The target is ribosomal protein S16 from Streptococcus, a component of the 30S subunit, or possibly one domain of it. The site lay across two helices and a loop, and the binder was an antibody Fv. All structures and binding effects here were computed, and none has been tested experimentally.

Target sequence: MIKLKYLDSYKIERSLAFDNFDEFLLALSGCLTIPDNLKVVSLTYNGKEIPYDGVIGDLYRGMSGLDLAPYQD

Starting Fv: VH: EVQLVESGGGLVQPGGSLRLSCATSGYDDYILNIHWVRQAPGKGLEWVASIIPYVGKTNYNQRFKGRFTISLDKSKRTAYLQMNSLRAEDTAVYYCASKRSSTLKYWGQGTLVTVSS VL: DIQMTQSPSSLSASVGDRVTITCRASQSIIENGYDVLHWYQQKPGKAPKVLISYADFLESGVPSRFSGSGSGTDFTLTISSLQPEDFATYYCQHGYTPRTTFGQGTKVEIK

Backbone model:
Amino acid sequence: MIKLKYLDSYKIERSLAFDNFDEFLLALSGCLTIPDNLKVVSLTYNGKEIPYDGVIGDLYRGMSGLDLAPYQD
Amino acid sequence: EVQLVESGGGLVQPGGSLRLSCATSGYDDYILNIHWVRQAPGKGLEWVASIIPYVGKTNYNQRFKGRFTISLDKSKRTAYLQMNSLRAEDTAVYYCASKRSSTLKYWGQGTLVTVSS
Amino acid sequence: DIQMTQSPSSLSASVGDRVTITCRASQSIIENGYDVLHWYQQKPGKAPKVLISYADFLESGVPSRFSGSGSGTDFTLTISSLQPEDFATYYCQHGYTPRTTFGQGTKVEIK
């Protein structure tokens, strides 16, 4: 399970969840309907933190080449 | 920097076929969601079709059902619009555009298709 | 499919005027707490350019005289003090999946 936390336009934390990494990448490839400039607070895969410092709009570039082995125990 | 370049437009007779190309560049290691949007002379924008490169899923404006097909060659980073059974009302400038999130952020300069006897 | 209706179809205005354009969706276009409504500017012979995303987020590089408002089905684009470069055609668009549509456009002309 992927859990994405971000700050909305009022600086309040919001979450989205995805069943698996493929659904997450699909959403990032053009199906995610939140503004691109929102700050990512955290990203976890099966409860393990995936390091990311940036905005929603840059997530796909950071995630499409990610090695998933550390997160699948 | 992201660039989109359309090609393949021209003059075609009614009932004919034409394939448009949308060459993309400036993406590091991915291709964004690609759309075709057309504009008839003096008219507004009309969405035609889209493709999501990651899974190859396509969506179409129902007005063009069965006549137009969007496709993608990932190795060439090029999307295509195959247009069949062309009619005079299909005369338009055809743009390709790339979606990030839900906005069409990057646009090509367009390619003109003229359907006339 | 969701229909997008703009009003007016055209208007004439002078430099310095306040201009208001409306867009109505045939159904609510809210997803993930955001109105998925975008505004584009198009000048003759050019491709459209996004001005405002998600009803009221000003895109980078767009002058602050542009603003958007509204929610649900009724949306407004405002130009607070019209400049010579703002004479163009403006389109609203919904990005509510799986399909998208544009409004018919509003042409803003010099009076």
């Amino acid at each position: 399970m992927i859990k994405l936390k971000y700050l909305d336009s009022y600086k309040i934390e919001r979450s989205l969840a995805f069943d698996n990494f493929d659904e997450f990448l699909l959403a990032l490839s053009g199906c995610l309907t939140i503004p691109d400039n929102l700050k990512v607070v955290s990203l976890t895969y099966n409860g393990k933190e995936i390091p990311y410092d940036g905005v929603i709009g840059d997530l796909y570039r950071g995630m499409s080449g990610l090695d998933l082995a550390p997160y699948q125990d | 920097e992201v660039q989109l370049v359309e090609s393949g437009g021209g003059l075609v007779q009614p009932g004919g076929s034409l394939r448009l190309s949308c060459a993309t560049s400036g993406y590091d290691d991915y291709i964004l969601n690609i759309h075709w949007v057309r504009q008839a002379p003096g008219k507004g924008l009309e969405w035609v079709a889209s493709i999501i490169p990651y899974v190859g899923k396509t969506n179409y404006n129902q007005r063009f059902k069965g006549r137009f097909t969007i496709s993608l060659d990932k190795s060439k980073r090029t999307a295509y619009l195959q247009m069949n059974s062309l009619r005079a009302e299909d005369t338009a400038v055809y743009y390709c555009a790339s979606k990030r999130s839900s906005t069409l952020k990057y646009w090509g300069q367009g390619t003109l298709v003229t359907v006339s006897s | 499919d969701i229909q997008m209706t703009q009003s007016p179809s055209s208007l004439s205005a002078s430099v310095g005027d306040r201009v208001t354009i409306t867009c109505r969706a045939s159904q609510s276009i809210i997803e993930n707490g955001y109105d998925v409504l975008h505004w584009y500017q198009q000048k003759p012979g050019k491709a459209p350019k996004v001005l405002i995303s998600y009803a009221d987020f000003l895109e980078s590089g767009v002058p602050s005289r542009f603003s958007g408002s509204g929610s649900g089905t009724d949306f407004t684009l405002t130009i607070s003090s019209l400049q010579p470069e703002d004479f163009a055609t403006y389109y609203c668009q919904h990005g509510y999946t799986p399909r998208t549509t544009f409004g018919q456009g509003t042409k803003v002309e010099i009076k």

Numbering runs sequentially along each chain, and binder residues are marked VH or VL. Initially, VH faced the target helices around L26 and R61, while VL covered the target loop from T33 to P35.

## Mutant 1

The binder bearing VH Y54W/VL V36F was predicted to underperform the running best, here the starting Fv. VH Y54 had hydrogen-bonded to target D22 and rested on L25, while VL V36 touched target T33. Both replacements were bulkier and may have crowded the interface, but the mutant could not be placed reliably.

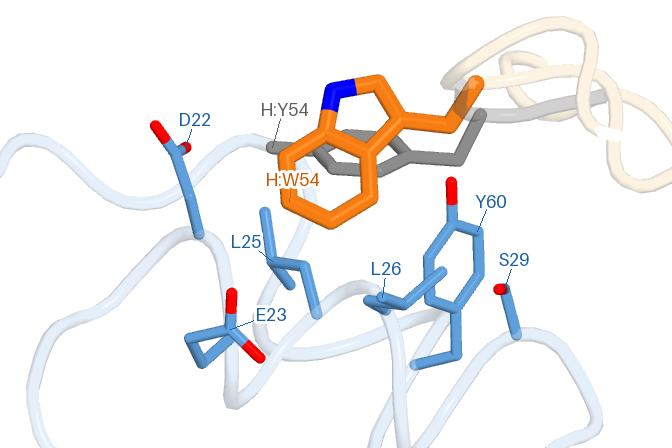
VH Y54W laid onto the earlier pose near target D22 and L25, with the old side chain gray, the new one orange and target residues blue. Only one of the repeated predictions is pictured each time, with dashes for its possible hydrogen bonds; the text follows the consensus of the predictions, so the two can differ.

## Mutant 2

VH I52L/VL Y54S was a predicted setback. VH I52 had leaned on target L26, and VL Y54 had covered target T33, I34 and P35, hydrogen-bonding to the I34 backbone. The new pose was uncertain, though serine could hardly replace that aromatic surface.

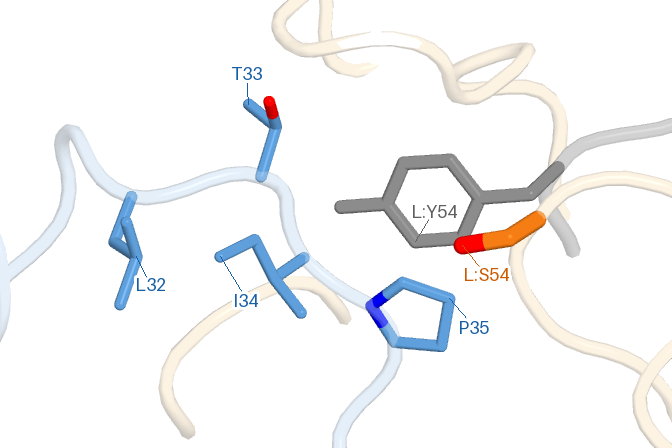
VL Y54S beside target T33, I34 and P35.

## Mutant 3

Introducing VH Y54W/VL Y54R decreased predicted affinity. These mutations removed the tyrosine hydroxyls from beside target D22 and the I34 backbone. No dependable pose emerged, and either change could have been responsible.

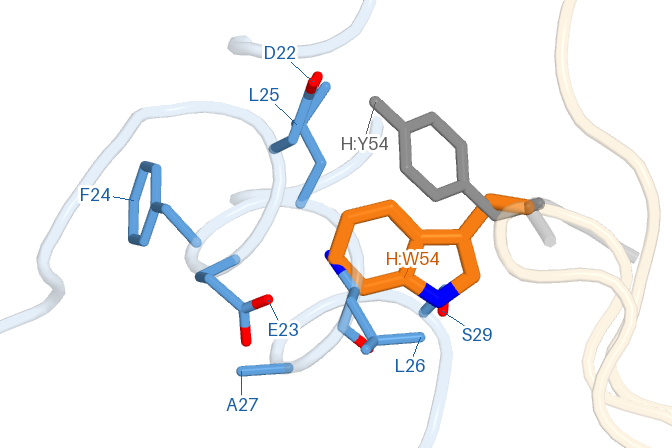
VH Y54W laid onto the earlier pose near target D22, L25 and L26.

## Mutant 4

For VH D28Q/VL N32H, modeled binding was weaker than that of the running best. Glutamine could not keep the salt bridge from VH D28 to target R61. Histidine may have fitted poorly where VL N32 had hydrogen-bonded to target T33 and touched I34, but the new contacts were unresolved.

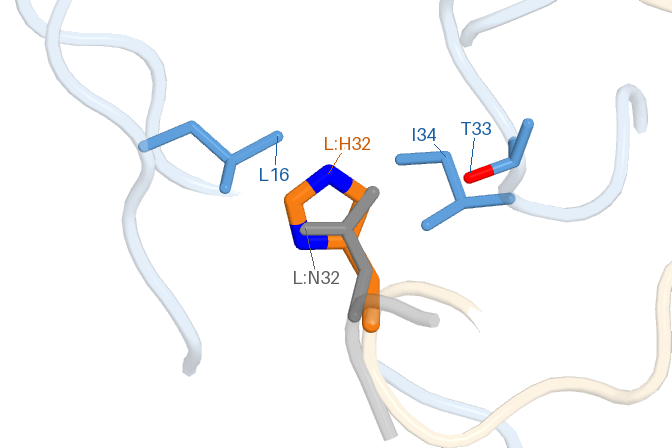
VL N32H near target T33 and I34.

## Mutant 5

Bearing VH K99L/VL E31M, the binder was expected to bind less strongly. VH K99 had hydrogen-bonded to the target G30 backbone, and VL E31 had lain against target T33. Hydrophobic replacements perhaps suited these polar groups badly, although there was no reliable pose to check.

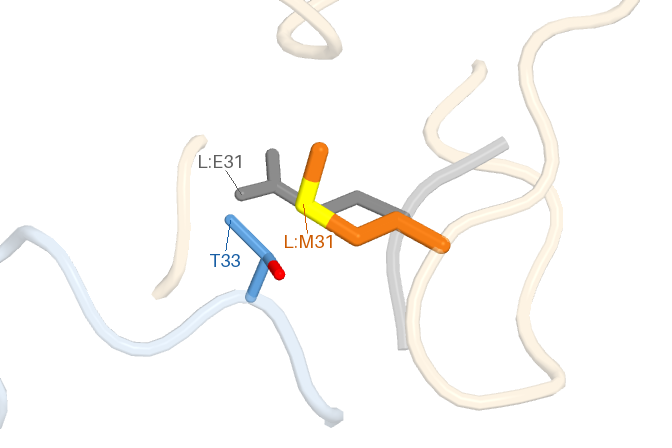
VL E31M next to target T33.

## Mutant 6

Engineered into the running best, VH R100P/S101A with VL G95L roughly preserved predicted binding. VH R100 had engaged target G57 and D58, VH S101 had hydrogen-bonded to the backbone of target L32 and I34, and VL G95 had grazed target T33. The new pose was doubtful, and the old contacts did not explain this tolerance. The mutations were not kept.

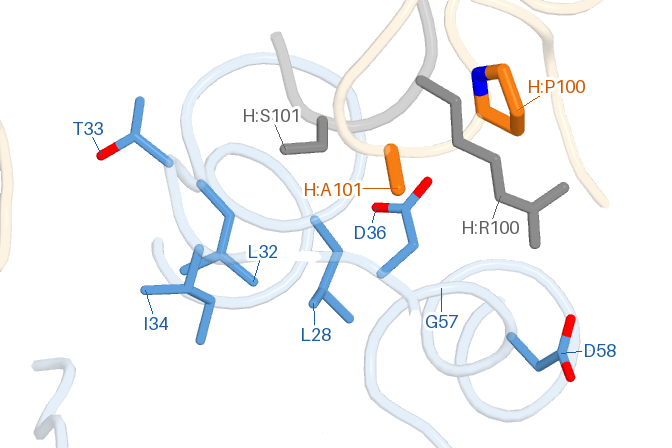
VH R100P/S101A among target L32, I34, G57 and D58.

## Mutant 7

The binder with VH N33T and VL E31N/Y54M fell behind the running best in the prediction. VH N33 had only brushed target S29 and G30, whereas both VL residues had met target T33. No pose was trustworthy, but this was another loss involving removal of the VL Y54 ring.

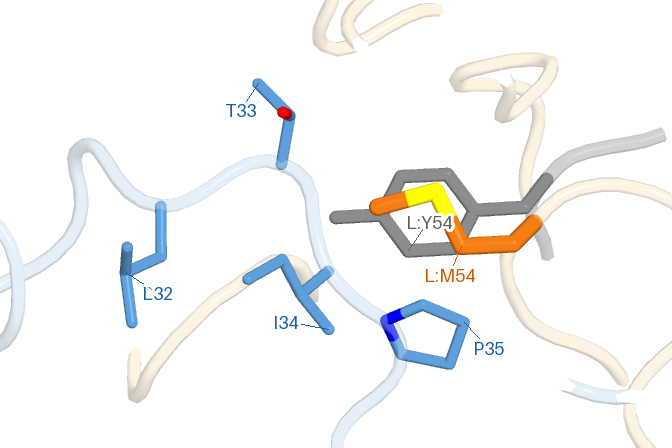
VL Y54M beside target T33, I34 and P35.

## Mutant 8

VH D28T/Y54L came out as an approximately neutral change in predicted binding. VH T28 lost the salt bridge to target R61. VH L54 gave up the hydrogen bond to target D22 but lay against both L25 and L26, a hydrophobic match that may have compensated. The starting Fv remained the running best.

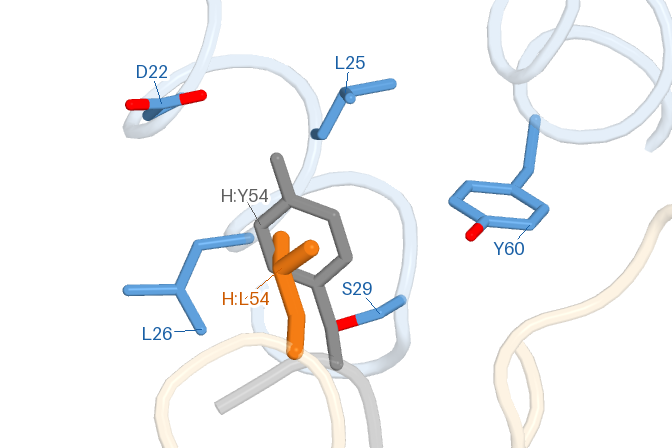
VH Y54L near target D22, L25 and L26.

## Mutant 9

Introducing VH L32R/Y54L increased predicted affinity. VH L32 had made no steady contact, but the longer arginine reached target Y60. VH L54 kept contact with target L25, and VH N33 gained a main-chain hydrogen bond to target S29. The added reach plausibly helped, though it was not tested alone. Both mutations were carried forward.

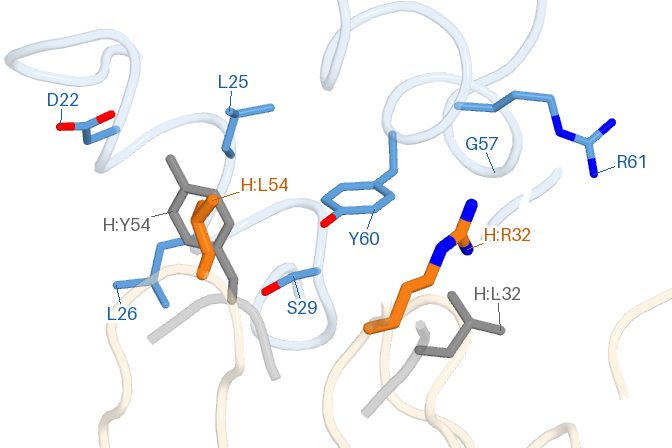
VH L32R/Y54L with target L25, S29 and Y60.

## Mutant 10

For VH I52R/R100F, computed binding was far weaker than that of the running best. The first mutation put a charge against hydrophobic target L26. The second removed salt bridges to target D36 and D58 and a hydrogen bond to the G57 backbone. The pose was unreliable, and since an earlier mutant tolerated losing VH R100, that loss alone may not explain the drop.

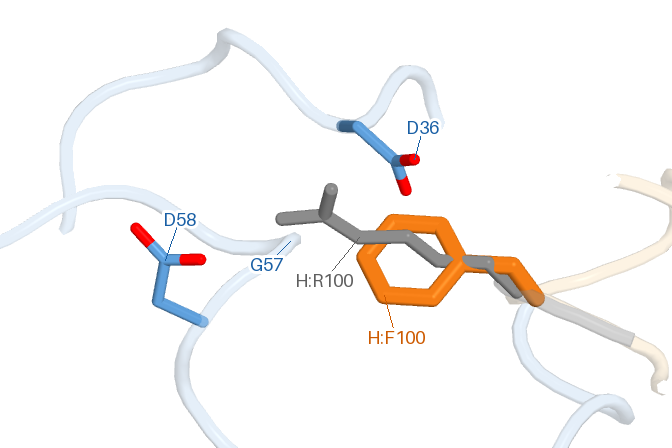
VH R100F laid onto the earlier pose near target D36, G57 and D58.

## Mutant 11

Bearing VH P53I/VL G95P, the binder was predicted to bind more strongly. Neither new residue touched the target steadily, so the effect was probably indirect, through loop shape. VH D29 took over the salt bridge to target R61 from VH D28, and VH S101 engaged target D36, while hydrogen bonds to target S29 and G30 disappeared. This became the running best.

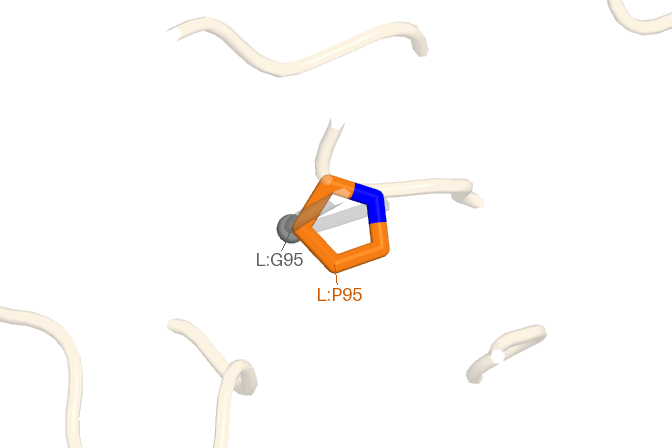
VL G95P, with no target residue close enough to be drawn.

## Mutant 12

Added to the running best, VH D29L/Y30D/I31V/S101T tightened modeled binding. VH L29 surrendered the salt bridge to target R61, VH D30 only grazed that arginine, and VH V31 stayed clear of the target. VH T101 hydrogen-bonded to target D36 and touched target L32, as suits a side chain with both hydroxyl and methyl groups. VH K99 also recovered its bond to target G30. All four mutations were kept, with the credit undivided.

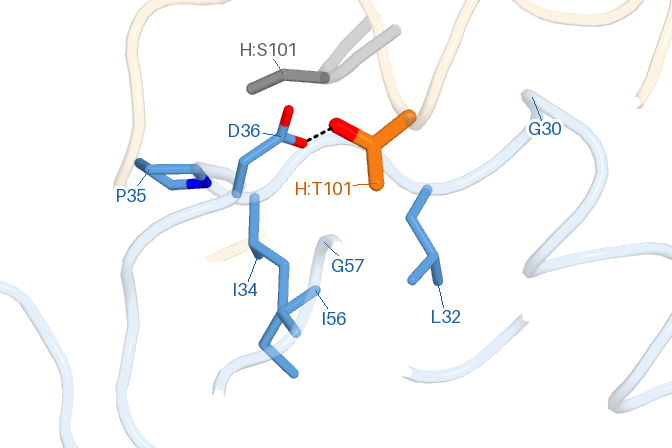
VH S101T among target G30, L32 and D36.

## Mutant 13

The binder bearing VH V55N/K105Y and VL F57I outperformed the running best in the prediction, and replaced it. VH N55 settled against target L26, which valine had only skimmed. VL I57 kept the hydrophobic contact with target P35, and VH Y105 made no steady contact. New hydrogen bonds joined VH T101 and VL N32 to the backbone of target L32 and T33, respectively, suggesting better seating on the loop.

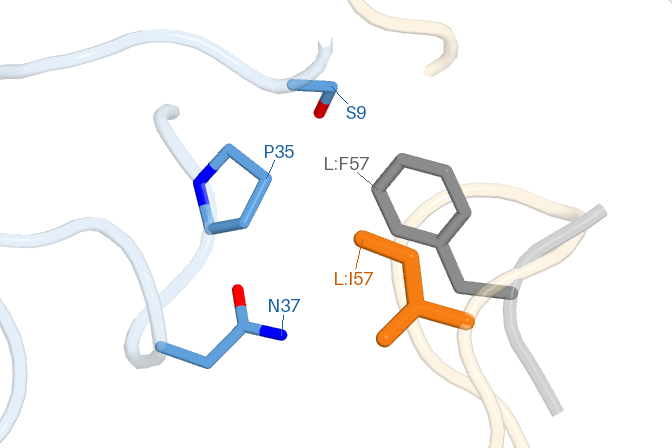
VL F57I near target S9, P35 and N37.

## Mutant 14

VH D30Y/R32L with VL I57D was a large predicted setback. In the running best, VH D30 lay against target R61, while VH R32 touched target S29 and Y60 and hydrogen-bonded to the backbone of L28 and G57. Leucine could not supply those bonds, and aspartate was probably a poor partner for target P35. The new pose was undetermined.

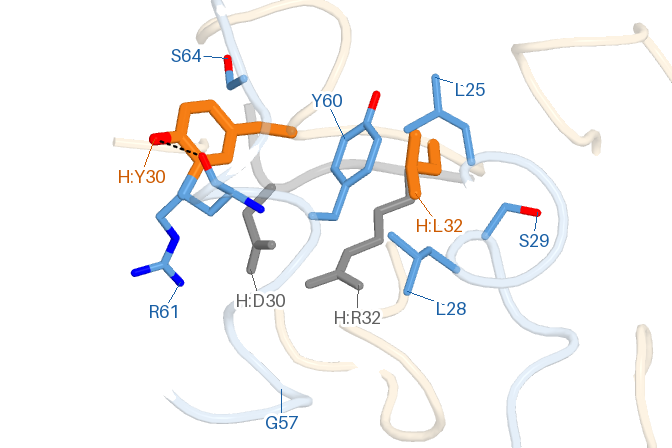
VH D30Y/R32L near target L28, G57, Y60 and R61.

## Mutant 15

Introducing VH D28T/D30K/R32L sharply decreased predicted affinity. VH D28, by now paired with target R61 again, lost its salt bridge, and VH K30 put a positive charge beside that arginine. VH L32 still touched target S29 and Y60 but lacked the backbone hydrogen bonds, and VH R100 let go of target G30 and G57. Repulsion and lost anchoring probably combined.

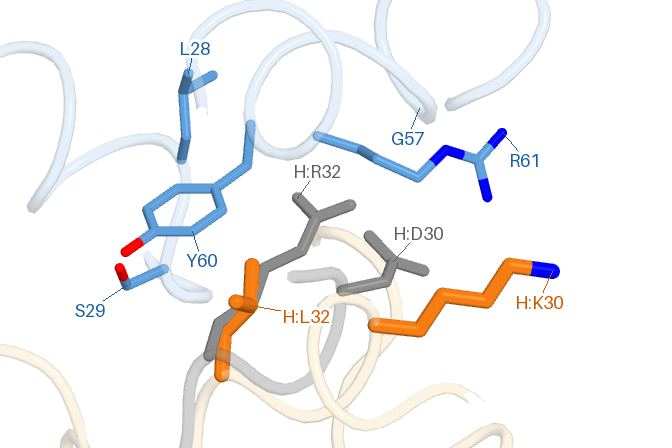
VH D30K/R32L near target S29, Y60 and R61.

## Mutant 16

For VL V36I/I57R, expected binding was weaker than that of the running best. VL I36 still touched target T33, and VL R57 even added hydrogen bonds to target S9 and N37 while staying on P35. However, VH R100 and T101 lost their main-chain bonds to target G30, C31 and L32, which may have outweighed those gains.

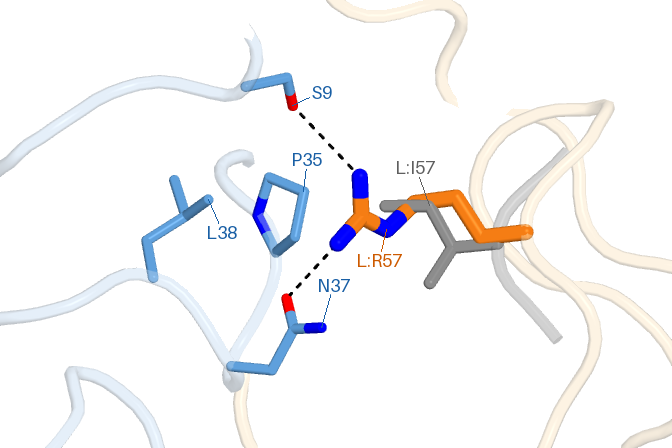
VL I57R with target S9, P35 and N37.

## Mutant 17

Bearing VH D30S/VL Y96S, the binder was predicted to bind less strongly. VH S30 no longer reached target R61, and VL position 96 made no steady contact before or after. VH T101 gained bonds to target I34 and D36, but VH R100 lost target G30 and G57. The missing acid may have mattered, as may an indirect effect of the VL mutation.

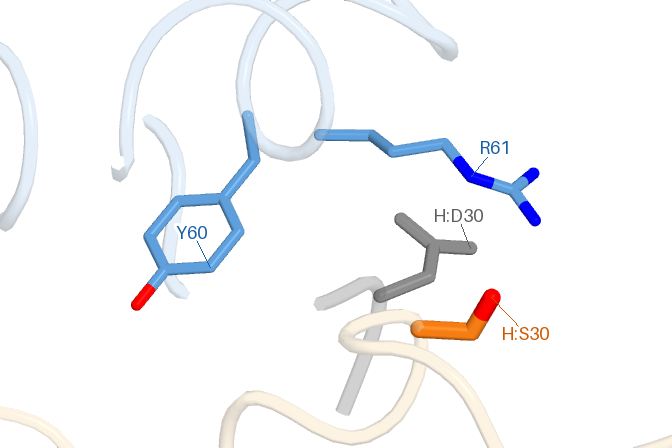
VH D30S near target Y60 and R61.

## What the target favors

The overall best was mutant 13, with far better predicted binding than the start and a confidently modeled interface. It carried VH D29L/Y30D/I31V/L32R/P53I/Y54L/V55N/S101T/K105Y and VL F57I/G95P.

Final Fv: VH: EVQLVESGGGLVQPGGSLRLSCATSGYDLDVRNIHWVRQAPGKGLEWVASIIILNGKTNYNQRFKGRFTISLDKSKRTAYLQMNSLRAEDTAVYYCASKRTSTLYYWGQGTLVTVSS VL: DIQMTQSPSSLSASVGDRVTITCRASQSIIENGYDVLHWYQQKPGKAPKVLISYADILESGVPSRFSGSGSGTDFTLTISSLQPEDFATYYCQHPYTPRTTFGQGTKVEIK

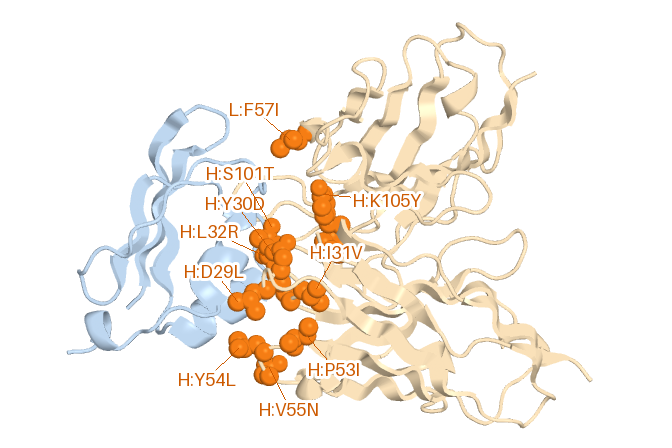
The final complex, with the target pale blue, the binder pale orange and side chains that differ from the start as orange spheres.

Mutations always came in groups, so individual preferences remain inferences. On the helices, the predictions favor acids at VH 28 and 30 beside target R61, and arginine at VH 32 to reach target Y60 and the nearby backbone. They also favor modestly sized residues, VH L54 and N55, over target L25 and L26.

In the center, the favored design has VH R100 pairing with target D36 and D58, threonine at VH 101, and main-chain bonds from both to target G30 through L32. On the rest of the loop, the predictions favor aromatic VL Y34 and Y54, polar VL E31 and N32 at target T33, and compact hydrophobic VL V36 and I57.

They argue against positive charge at VH 30, any charge at VL 57, tryptophan at VH 54 and removal of VL Y54, and against gaining peripheral hydrogen bonds at the cost of the central backbone pairing.